# Remodelling a nanobody against an Arabidopsis glycosyltransferase family protein

The target was glycosyltransferase family protein 64 C3 from Arabidopsis thaliana.

Target sequence: DPDPCDATNQREFQKLRSDQITVLINGYSEYRIPLLQTIVASYSSSSIVSSILVLWGNPSTPDQLLDQLYQNLTQYSPGSASISLIQQSSSSLNARFLPRSSVDTRAVLICDDDVEIDQRSLEFAFSVWKSNPDRLVGTFVRSHGFDLQGKEWIYTVHPDKYSIVLTKFMMMKQDYLFEYSCKGGVEMEEMRMIVDQMRNCEDILMNFVAADRLRAGPIMVGAERVRDWGDARNEEVEERVRDVGLSSRRVEHRKRRGNCIREFHRVMGKMPLMYSYGKVVNSVGEQGLCRKAGKLVFCDRD

Starting nanobody, numbered sequentially along the chain: QVQLQESGGGLVQPGGSLRLSCAASGFTFSDYWMSWVRQAPGEGREWVSDISGSGGYTYYADSVKGRFTIARDNVKNTLYLLMDSLKSDDTAVYYCARELYYDSSGEGYFDYWGQGTQVTVSS

Computed backbone of the complex, before any changes:
């Protein structure tokens, strides 16, 4: 699409496909290509995936490598999902949220090139999203917080609440692509520039957009199996896909994302993020324990 | 082609100072966070410091905080590491690296590296 903010990219929700999703996977690194191929193959095998758009954000990648990547993506992906490889004109993280005329589904799944969840959990997340189409739905969550001692907003993890869904797995109404990229005037322009300056935090900004529009927090869904190759602490990490994993960088990462939250708050003049509580899981039968005939059993079970 | 060339390493006594430089070319330097990463003999790589594209944000590993200063000159497309109060533990090859982005798990990703410059702190 030559103009992603052209009016033809703002499609009526009711005219979009309701039974399937479009997957948008960001890619940049040549040495993460094997992981990317694995993730695309996995998601393409699900009947709920209409199409997968691989958004290649490194403009310096040789055309020959991209041609080979496309051939591999289509060769190794067994489902009926259409697969596209889109070379973006810049390395901006904002570009992952550009609206695209080829997206014809009500829902989009935003995901990274180094994290995968299993098919049943993907389908369950879609079921939860269909019941909550205005909410961000995802499997990986974090929180904003206010540090009273430092008198500043921070990026953190709370054990019992959350406000931020990560792009590791973020399912949303496709309208949010247009809202993020094309709306909001000078405030959104400044916030998108902050994302570019930080080379980080596009996921946090999307959470700001959704929370501000909806006045509600996101929904966390459980996953049965997760593969996270980007986290060096996991046993499945292969040497060639592992970054320089230094523990001191986790502290820097949290501080940098905290800086993003503070900057977005400054630009908007308010804190639209809202807390959500609880995780939706694909399980019906566990309602706590009751004593029956001297034995502890789940209360709605005989 | 993205190129990063480090210089300024050498032999110095404990308590001494060095300034490392990294000349960058082939990309819009001011658009990227840059890092210094070091590797001591027989050890894994250790992240040392990073700096935002504008220079407005800097972060340091605890092992070097207060002794090292990262800086950049976006007119000359050069990254610096000013090292003071050097200790024997600072002996390493120092690499300049361009940051691609952080992933959501907090693992940083560097897509281009310099060849490294040796710093030796010896009495």
């Amino acid at each position: 699409d030559p103009d992603p903010c052209d009016a033809t990219n703002q499609r009526e929700f009711q005219k979009l496909r309701s039974d399937q999703i479009t997957v948008l996977i960001n890619g940049y690194s040549e040495y993460r290509i094997p992981l990317l191929q694995t993730i695309v193959a996995s998601y393409s095998s699900s009947s709920i995936v209409s199409s997968i758009l691989v958004l290649w954000g490194n403009p310096s990648t040789p055309d020959q490598l991209l041609d080979q990547l496309y051939q591999n993506l289509t060769q190794y992906s067994p489902g009926s999902a259409s697969i596209s490889l889109i070379q973006q004109s810049s390395s901006s993280l904002n570009a992952r949220f550009l609206p695209r005329s080829s997206v014809d589904t009500r829902a989009v799944l935003i995901c990274d090139d180094d994290v995968e969840i299993d098919q049943r959990s993907l389908e369950f997340a879609f079921s939860v999203w269909k019941s909550n189409p205005d909410r961000l739905v995802g499997t990986f969550v974090r929180s904003h917080g206010f540090d009273l001692q430092g008198k500043e907003w921070i990026y953190t993890v709370h054990p019992d609440k959350y406000s931020i869904v990560l792009t590791k797995f973020m399912m949303m109404k496709q309208d949010y692509l247009f809202e993020y990229s094309c709306k909001g005037g000078v405030e959104m322009e400044e916030m998108r520039m902050i994302v570019d300056q930080m080379r980080n935090c596009e996921d946090i900004l999307m959470n700001f957009v959704a929370a501000d529009r909806l006045r509600a927090g996101p929904i966390m869904v459980g996953a049965e199996r997760v593969r996270d190759w980007g986290d060096a602490r996991n046993e499945e990490v292969e040497e060639r896909v592992r970054d320089v994993g230094l523990s001191s960088r986790r502290v820097e990462h949290r501080k940098r994302r905290g800086n993003c939250i503070r900057e977005f708050h400054r630009v908007m003049g308010k804190m639209p993020l809202m807390y959500s509580y609880g995780k939706v899981v694909n399980s019906v039968g566990e309602q706590g324990l009751c004593r029956k005939a001297g034995k502890l059993v789940f209360c709605d079970r005989d | 082609q993205v190129q990063l060339q480090e210089s300024g390493g050498g032999l110095v006594q404990p308590g001494g100072s060095l300034r490392l430089s990294c000349a960058a070319s082939g990309f819009t330097f001011s658009d990227y966070w840059m890092s210094w990463v070091r590797q001591a003999p027989g050890e894994g790589r250790e992240w040392v410091s990073d700096i935002s594209g504008s220079g407005g944000y800097t972060y340091y590993a605890d092992s070097v905080k207060g002794r090292f200063t990262i800086a950049r000159d976006n007119v000359k497309n050069t990254l610096y590491l000013l090292m003071d109060s050097l200790k024997s533990d600072d002996t390493a090859v120092y690499y300049c690296a361009r940051e691609l982005y952080y992933d959501s798990s907090g693992e940083g990703y560097f897509d281009y590296w310099g060849q490294g410059t040796q710093v030796t702190v010896s009495s």

Every structure and effect described here was computed rather than measured, and rests on a prediction of the interface.

## Step 1: Aspartate in place of Gly106

Incorporating aspartate in place of Gly106, in the binder's CDR3, left predicted affinity about the same. The glycine had only grazed the target's helical residues Arg249, Arg250 and His253, whereas the aspartate formed a salt bridge with target Arg142. However, binder Asp103 lost its bridge to target Arg32, so one ion pair may simply have been traded for another. The starting design remained the template.

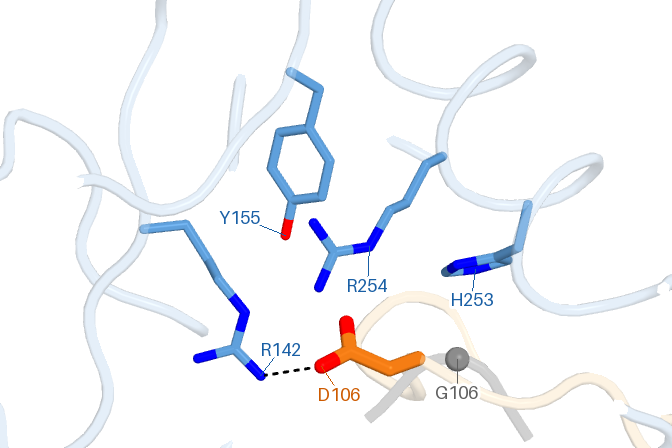
Aspartate (orange) in place of Gly106 (gray), with target Arg142, Tyr155, His253 and Arg254 in blue. Each close-up shows one of several predicted models, with close polar atoms joined by dashes; the description keeps to bonds found in a majority of the models.

## Step 2: Tryptophan in place of Tyr59

With tryptophan in place of Tyr59 in CDR2, the template was predicted to remain the better binder. The tyrosine had lain against target Glu252, Lys255 and Arg256 and hydrogen-bonded to Asn259. Tryptophan bonded to Glu252 instead and also reached target Met198. Meanwhile, binder Asp31 and Trp33 lost hydrogen bonds to target Arg199 and Met198, respectively, suggesting that the larger ring unsettled CDR1.

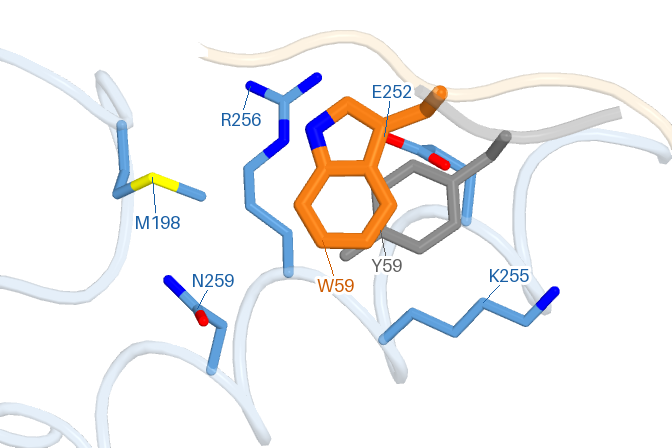
Tryptophan in place of Tyr59, with target Met198, Glu252, Lys255, Arg256 and Asn259.

## Step 3: Glutamate in place of Tyr101

When glutamate went into CDR3 in place of Tyr101, predicted affinity fell, and the substitution was dropped. Both side chains rested against target Tyr28, but only tyrosine hydrogen-bonded to target Arg32. The glutamate formed no salt bridge in return, so it probably paid for partly burying an unpaired charge.

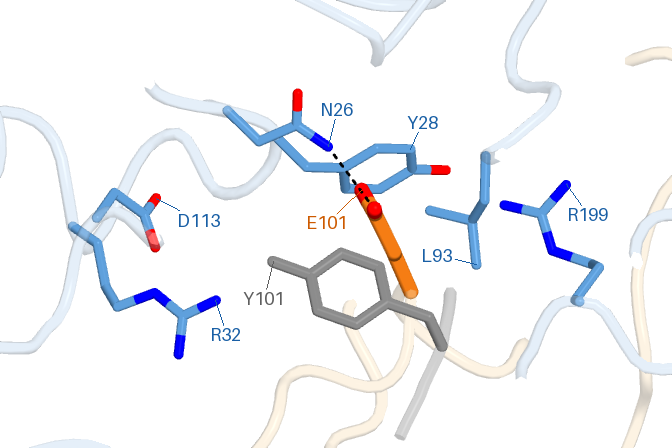
Glutamate in place of Tyr101, with target residues including Tyr28, Arg32 and Arg199.

## Step 4: Serine in place of Gly106

Incorporating serine in place of Gly106 slightly raised predicted affinity. Where glycine had made only glancing contact, the serine backbone hydrogen-bonded to target His253. Binder Ser104 gained a backbone bond to target Arg257, and binder Glu107 settled against His253, although contacts with target Val244 were lost. Because the new bonds used the binder's main chain, serine may have acted through loop shape. This design became the template.

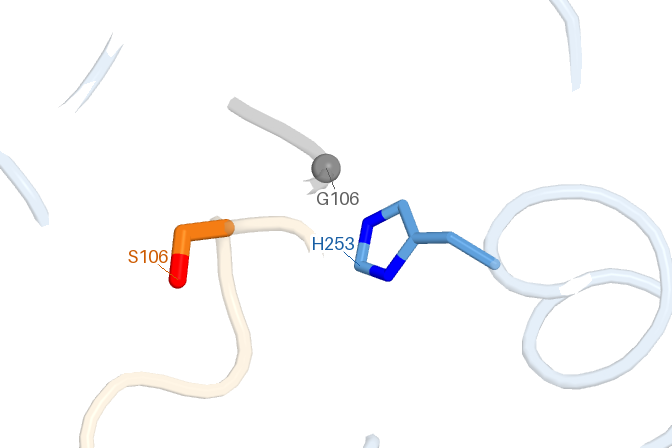
Serine in place of Gly106, beside target His253.

## Step 5: Leucine in place of Tyr101, glycine in place of Ser106

With leucine in place of Tyr101 and glycine in place of Ser106, the template was roughly matched in predicted binding. Tyr101 had leaned on target Arg199; in a shifted pose, leucine met target Tyr28 and Ser91 as well. The loop lost its backbone bonds to target His253 and Arg257. Broader packing may have offset that loss, but neither substitution was kept.

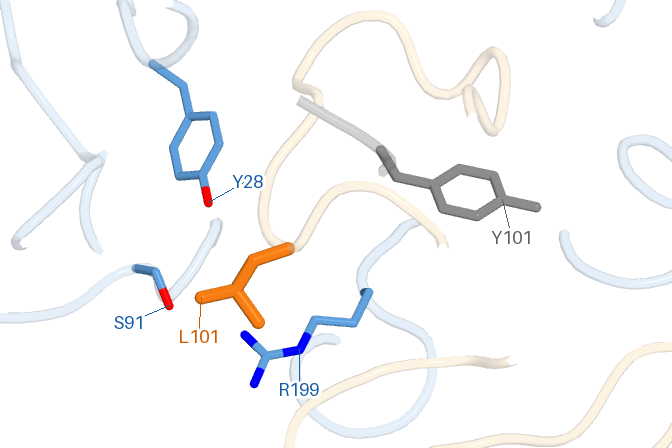
Leucine in place of Tyr101, with the old binder laid onto the new pose, near target Tyr28, Ser91 and Arg199.

## Step 6: Glutamate in place of Asp103, glycine in place of Ser106

When CDR3 received glutamate in place of Asp103 and glycine in place of Ser106, predicted affinity held. Asp103 had paired with target Arg32 while sitting close to the target's acidic Asp112, Asp113 and Asp114. The pose shifted, but glutamate kept both the salt bridge and much of that like-charge company. Its backbone bonded to target His253, perhaps compensating for the bond lost at position 106. The template was unchanged.

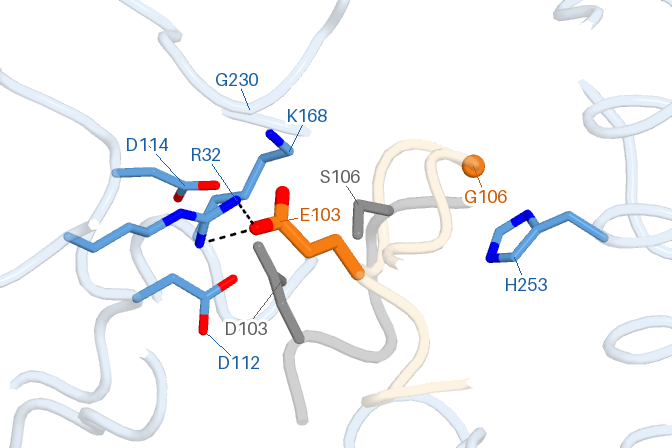
Glutamate in place of Asp103 and glycine in place of Ser106, with target residues including Arg32, Asp112, Asp114 and His253.

## Step 7: Glycines in place of Asp103 and Ser106

Incorporating glycines in place of Asp103 and Ser106 made little difference to predicted affinity. Removing the carboxylate ended its crowding against the target's aspartates, but sacrificed the bridge to target Arg32. Position 106 again lost its bond to target His253. Relief from repulsion plausibly balanced these losses, and the template stayed.

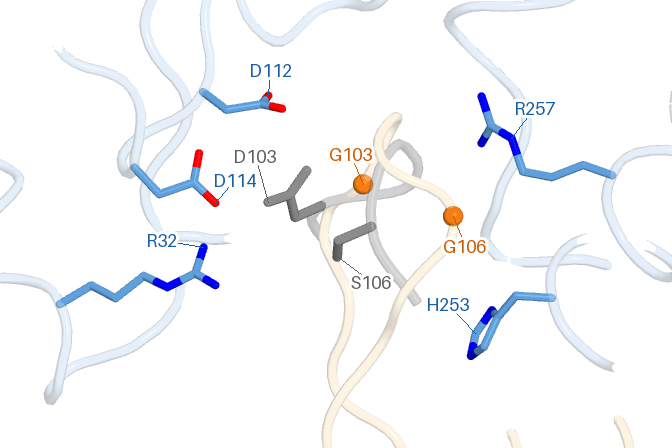
Glycines in place of Asp103 and Ser106, with target Arg32, Asp112, Asp114, His253 and Arg257.

## Step 8: Glycine in place of Ser106, histidine in place of Tyr112

With glycine in place of Ser106 and histidine in place of Tyr112, at the end of CDR3, the template remained the better predicted binder. The backbone bonds to target His253 and Arg257 disappeared, and binder Glu107 came away from target Arg250 and His253. Neither residue at binder position 112 touched the target consistently, so the contacts could not explain any share histidine had in the decline.

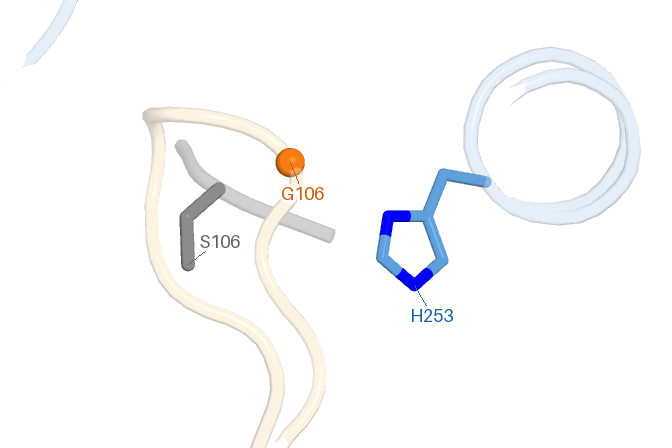
Glycine in place of Ser106, beside target His253.

## Step 9: Glycines in place of Asp103 and Ser105

When glycines went in place of Asp103 and Ser105, predicted affinity rose. Position 103 gave up its bridge to target Arg32 but no longer pressed a negative charge toward the acidic patch. Ser105 had hydrogen-bonded to target Asp112 and touched Leu166 and Lys168; Gly105 instead bonded through its backbone to target His253.

Unlike in step 7, binder Ser106 remained, along with its own bond to His253. Less repulsion and greater backbone freedom probably helped the loop fit, though neither glycine could be credited alone. Both entered the template.

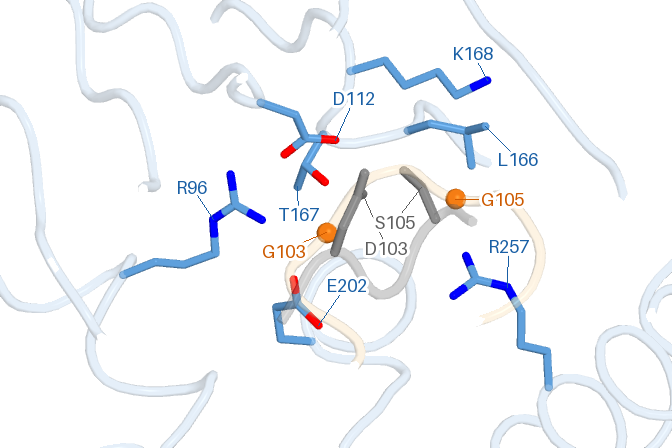
Glycines in place of Asp103 and Ser105, with target residues including Asp112, Leu166, Thr167 and Lys168.

## Step 10: Phenylalanine in place of Tyr101

Incorporating phenylalanine in place of Tyr101 did not appreciably alter predicted affinity. In this template, tyrosine contacted target Leu93, Arg199 and Asn200 and hydrogen-bonded to Arg257. Without the hydroxyl, and in a shifted pose, the ring lay among target Tyr28, Ser91, Ser92, Leu93 and Arg199. That packing, with a new salt bridge from binder Asp62 to target Lys255, may have made up for the lost bond. Tyrosine was retained.

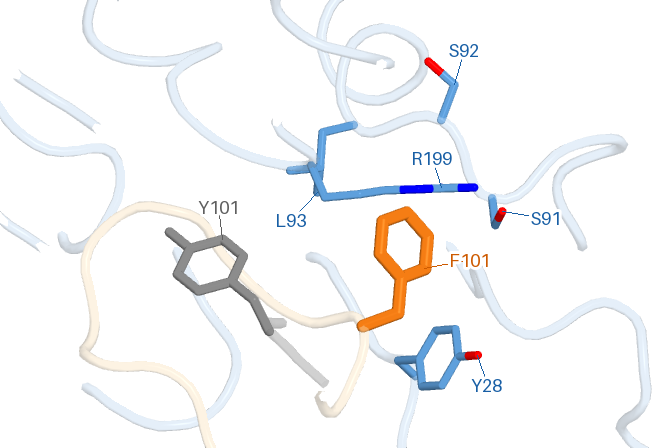
Phenylalanine in place of Tyr101, with the old binder laid onto the new pose, among target Tyr28, Ser91, Ser92, Leu93 and Arg199.

## Step 11: Lysine in place of Ser106, tryptophan in place of Tyr109

With lysine in place of Ser106 and tryptophan in place of Tyr109, both in CDR3, the template was about equalled in modelled binding. Lysine preserved the backbone bond to target His253 and formed salt bridges with Asp112, Asp113 and Asp114, but approached the target's positive Arg32. Tyr109 had merely brushed target Arg249, whereas tryptophan lay against Arg32, Arg240 and Val241. Repulsion and the cost of stripping water from charges may have absorbed these gains. Neither substitution was carried forward.

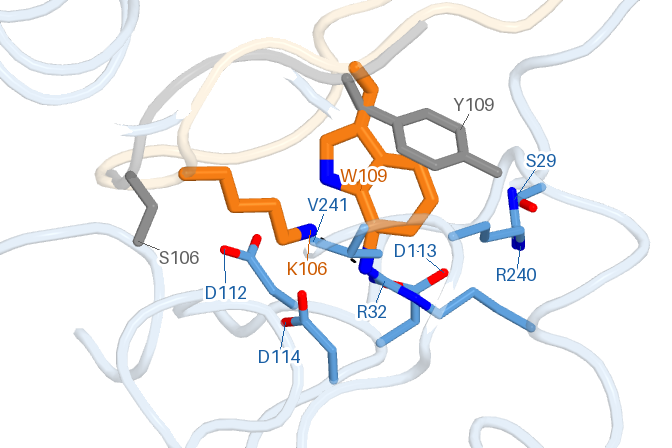
Lysine in place of Ser106 and tryptophan in place of Tyr109, with target residues including Arg32, Asp112 to Asp114, Arg240 and Val241.

## Step 12: Glutamine in place of Asp50

When glutamine went into CDR2 in place of Asp50, predicted affinity fell. The aspartate had sat near target Glu252 while forming a salt bridge with target Arg256. Glutamine removed the like-charge contact but offered Arg256 only a hydrogen bond, and binder Trp33 lost its bond to the backbone of target Met198. Here the ion pair seemed worth the neighbouring repulsion, and Asp50 stayed.

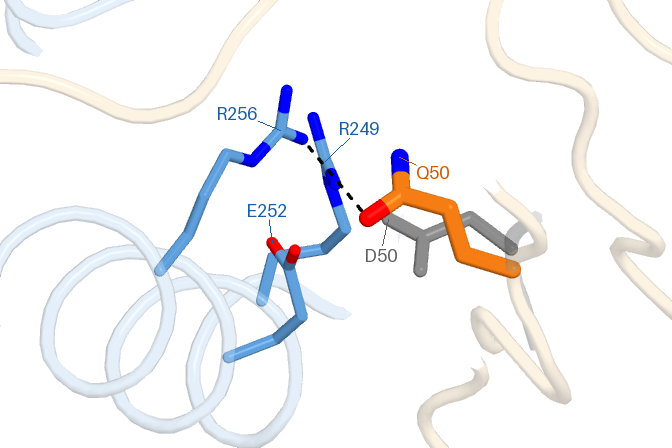
Glutamine in place of Asp50, with target Arg249, Glu252 and Arg256.

## Step 13: Leucine in place of Tyr101

Incorporating leucine in place of Tyr101, this time alone, left predicted affinity essentially level. Leucine kept contact with target Leu93 and Arg199 and added Ser91, but could not hydrogen-bond to Arg257. As with phenylalanine, binder Asp62 gained a bridge to target Lys255 while binder Ser106 lost its bond to target His253. Nonpolar bulk apparently sufficed at position 101, though the template kept its tyrosine.

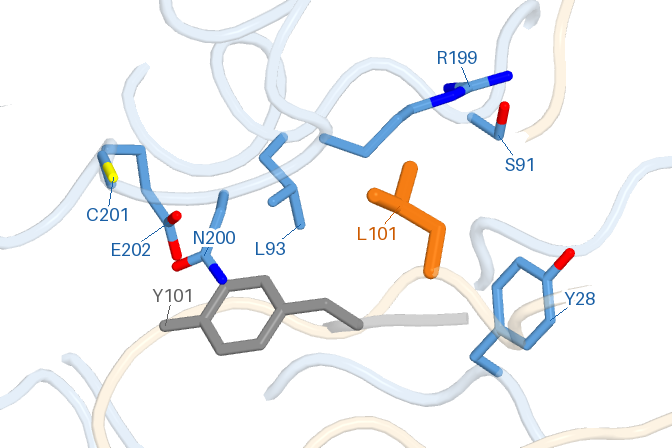
Leucine in place of Tyr101, with target residues including Ser91, Leu93, Arg199 and Asn200.

## Step 14: Phenylalanine in place of Tyr59, glutamate in place of Tyr102

With phenylalanine in place of Tyr59 and glutamate in place of Tyr102, the template was outperformed in predicted binding. In CDR3, Tyr102 had touched target Tyr28 and hydrogen-bonded to Arg32. Glutamate formed a salt bridge with that arginine, restoring the kind of pairing Asp103 once provided without its close acidic neighbours.

In CDR2, Phe59 stayed against target Lys255 and Arg256, left Glu252, and reached Met198 and Asn259. The pose shifted, bringing binder Tyr57 against target Glu263 and pairing binder Asp62 with Lys255, while Ser106 lost its bond to target His253. Better charge placement and repacking could both have contributed, and the substitutions were kept together.

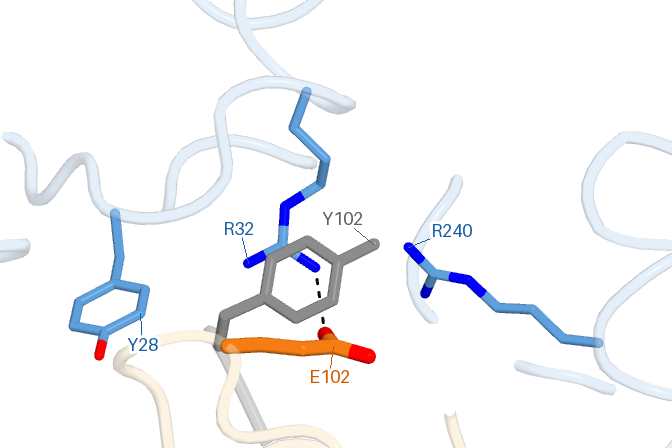
Glutamate in place of Tyr102, with the old binder laid onto the new pose, near target Tyr28, Arg32 and Arg240.

## The resulting design and what the target favored

The best design came from step 14: QVQLQESGGGLVQPGGSLRLSCAASGFTFSDYWMSWVRQAPGEGREWVSDISGSGGYTFYADSVKGRFTIARDNVKNTLYLLMDSLKSDDTAVYYCARELYEGSGSEGYFDYWGQGTQVTVSS

It carried Phe59, Glu102, Gly103, Gly105 and Ser106, and was predicted to bind far better than the starting nanobody, through a confidently modelled interface.

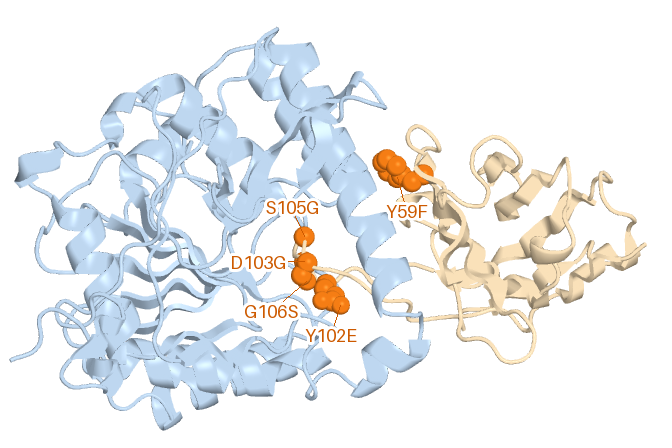
The final complex, with the target pale blue, the binder pale orange and side chains differing from the start as orange spheres.

The predictions favored acidic side chains directly paired with the target's basic residues: binder Asp50 with Arg256, Glu99 with Arg249 and Arg256, Asp62 with Lys255, and Glu102 with Arg32. Aromatic residues supplied much of the packing, with binder Trp33, Tyr57 and Phe59 around target Met198, and binder Trp47 and Phe110 along the helix bearing target Arg249. Binder position 101 suited an aromatic ring or leucine against target Arg199. The CDR3 tip fared best with small, neutral residues, glycine at 103 and 105 combined with serine at 106.

The predictions argued against neutralizing Asp50, enlarging position 59 to tryptophan, placing glutamate at 101, or combining glycine at 106 with histidine at 112. Extra salt bridges alone did not ensure stronger predicted binding; they had to be weighed against nearby charges and the contacts lost elsewhere.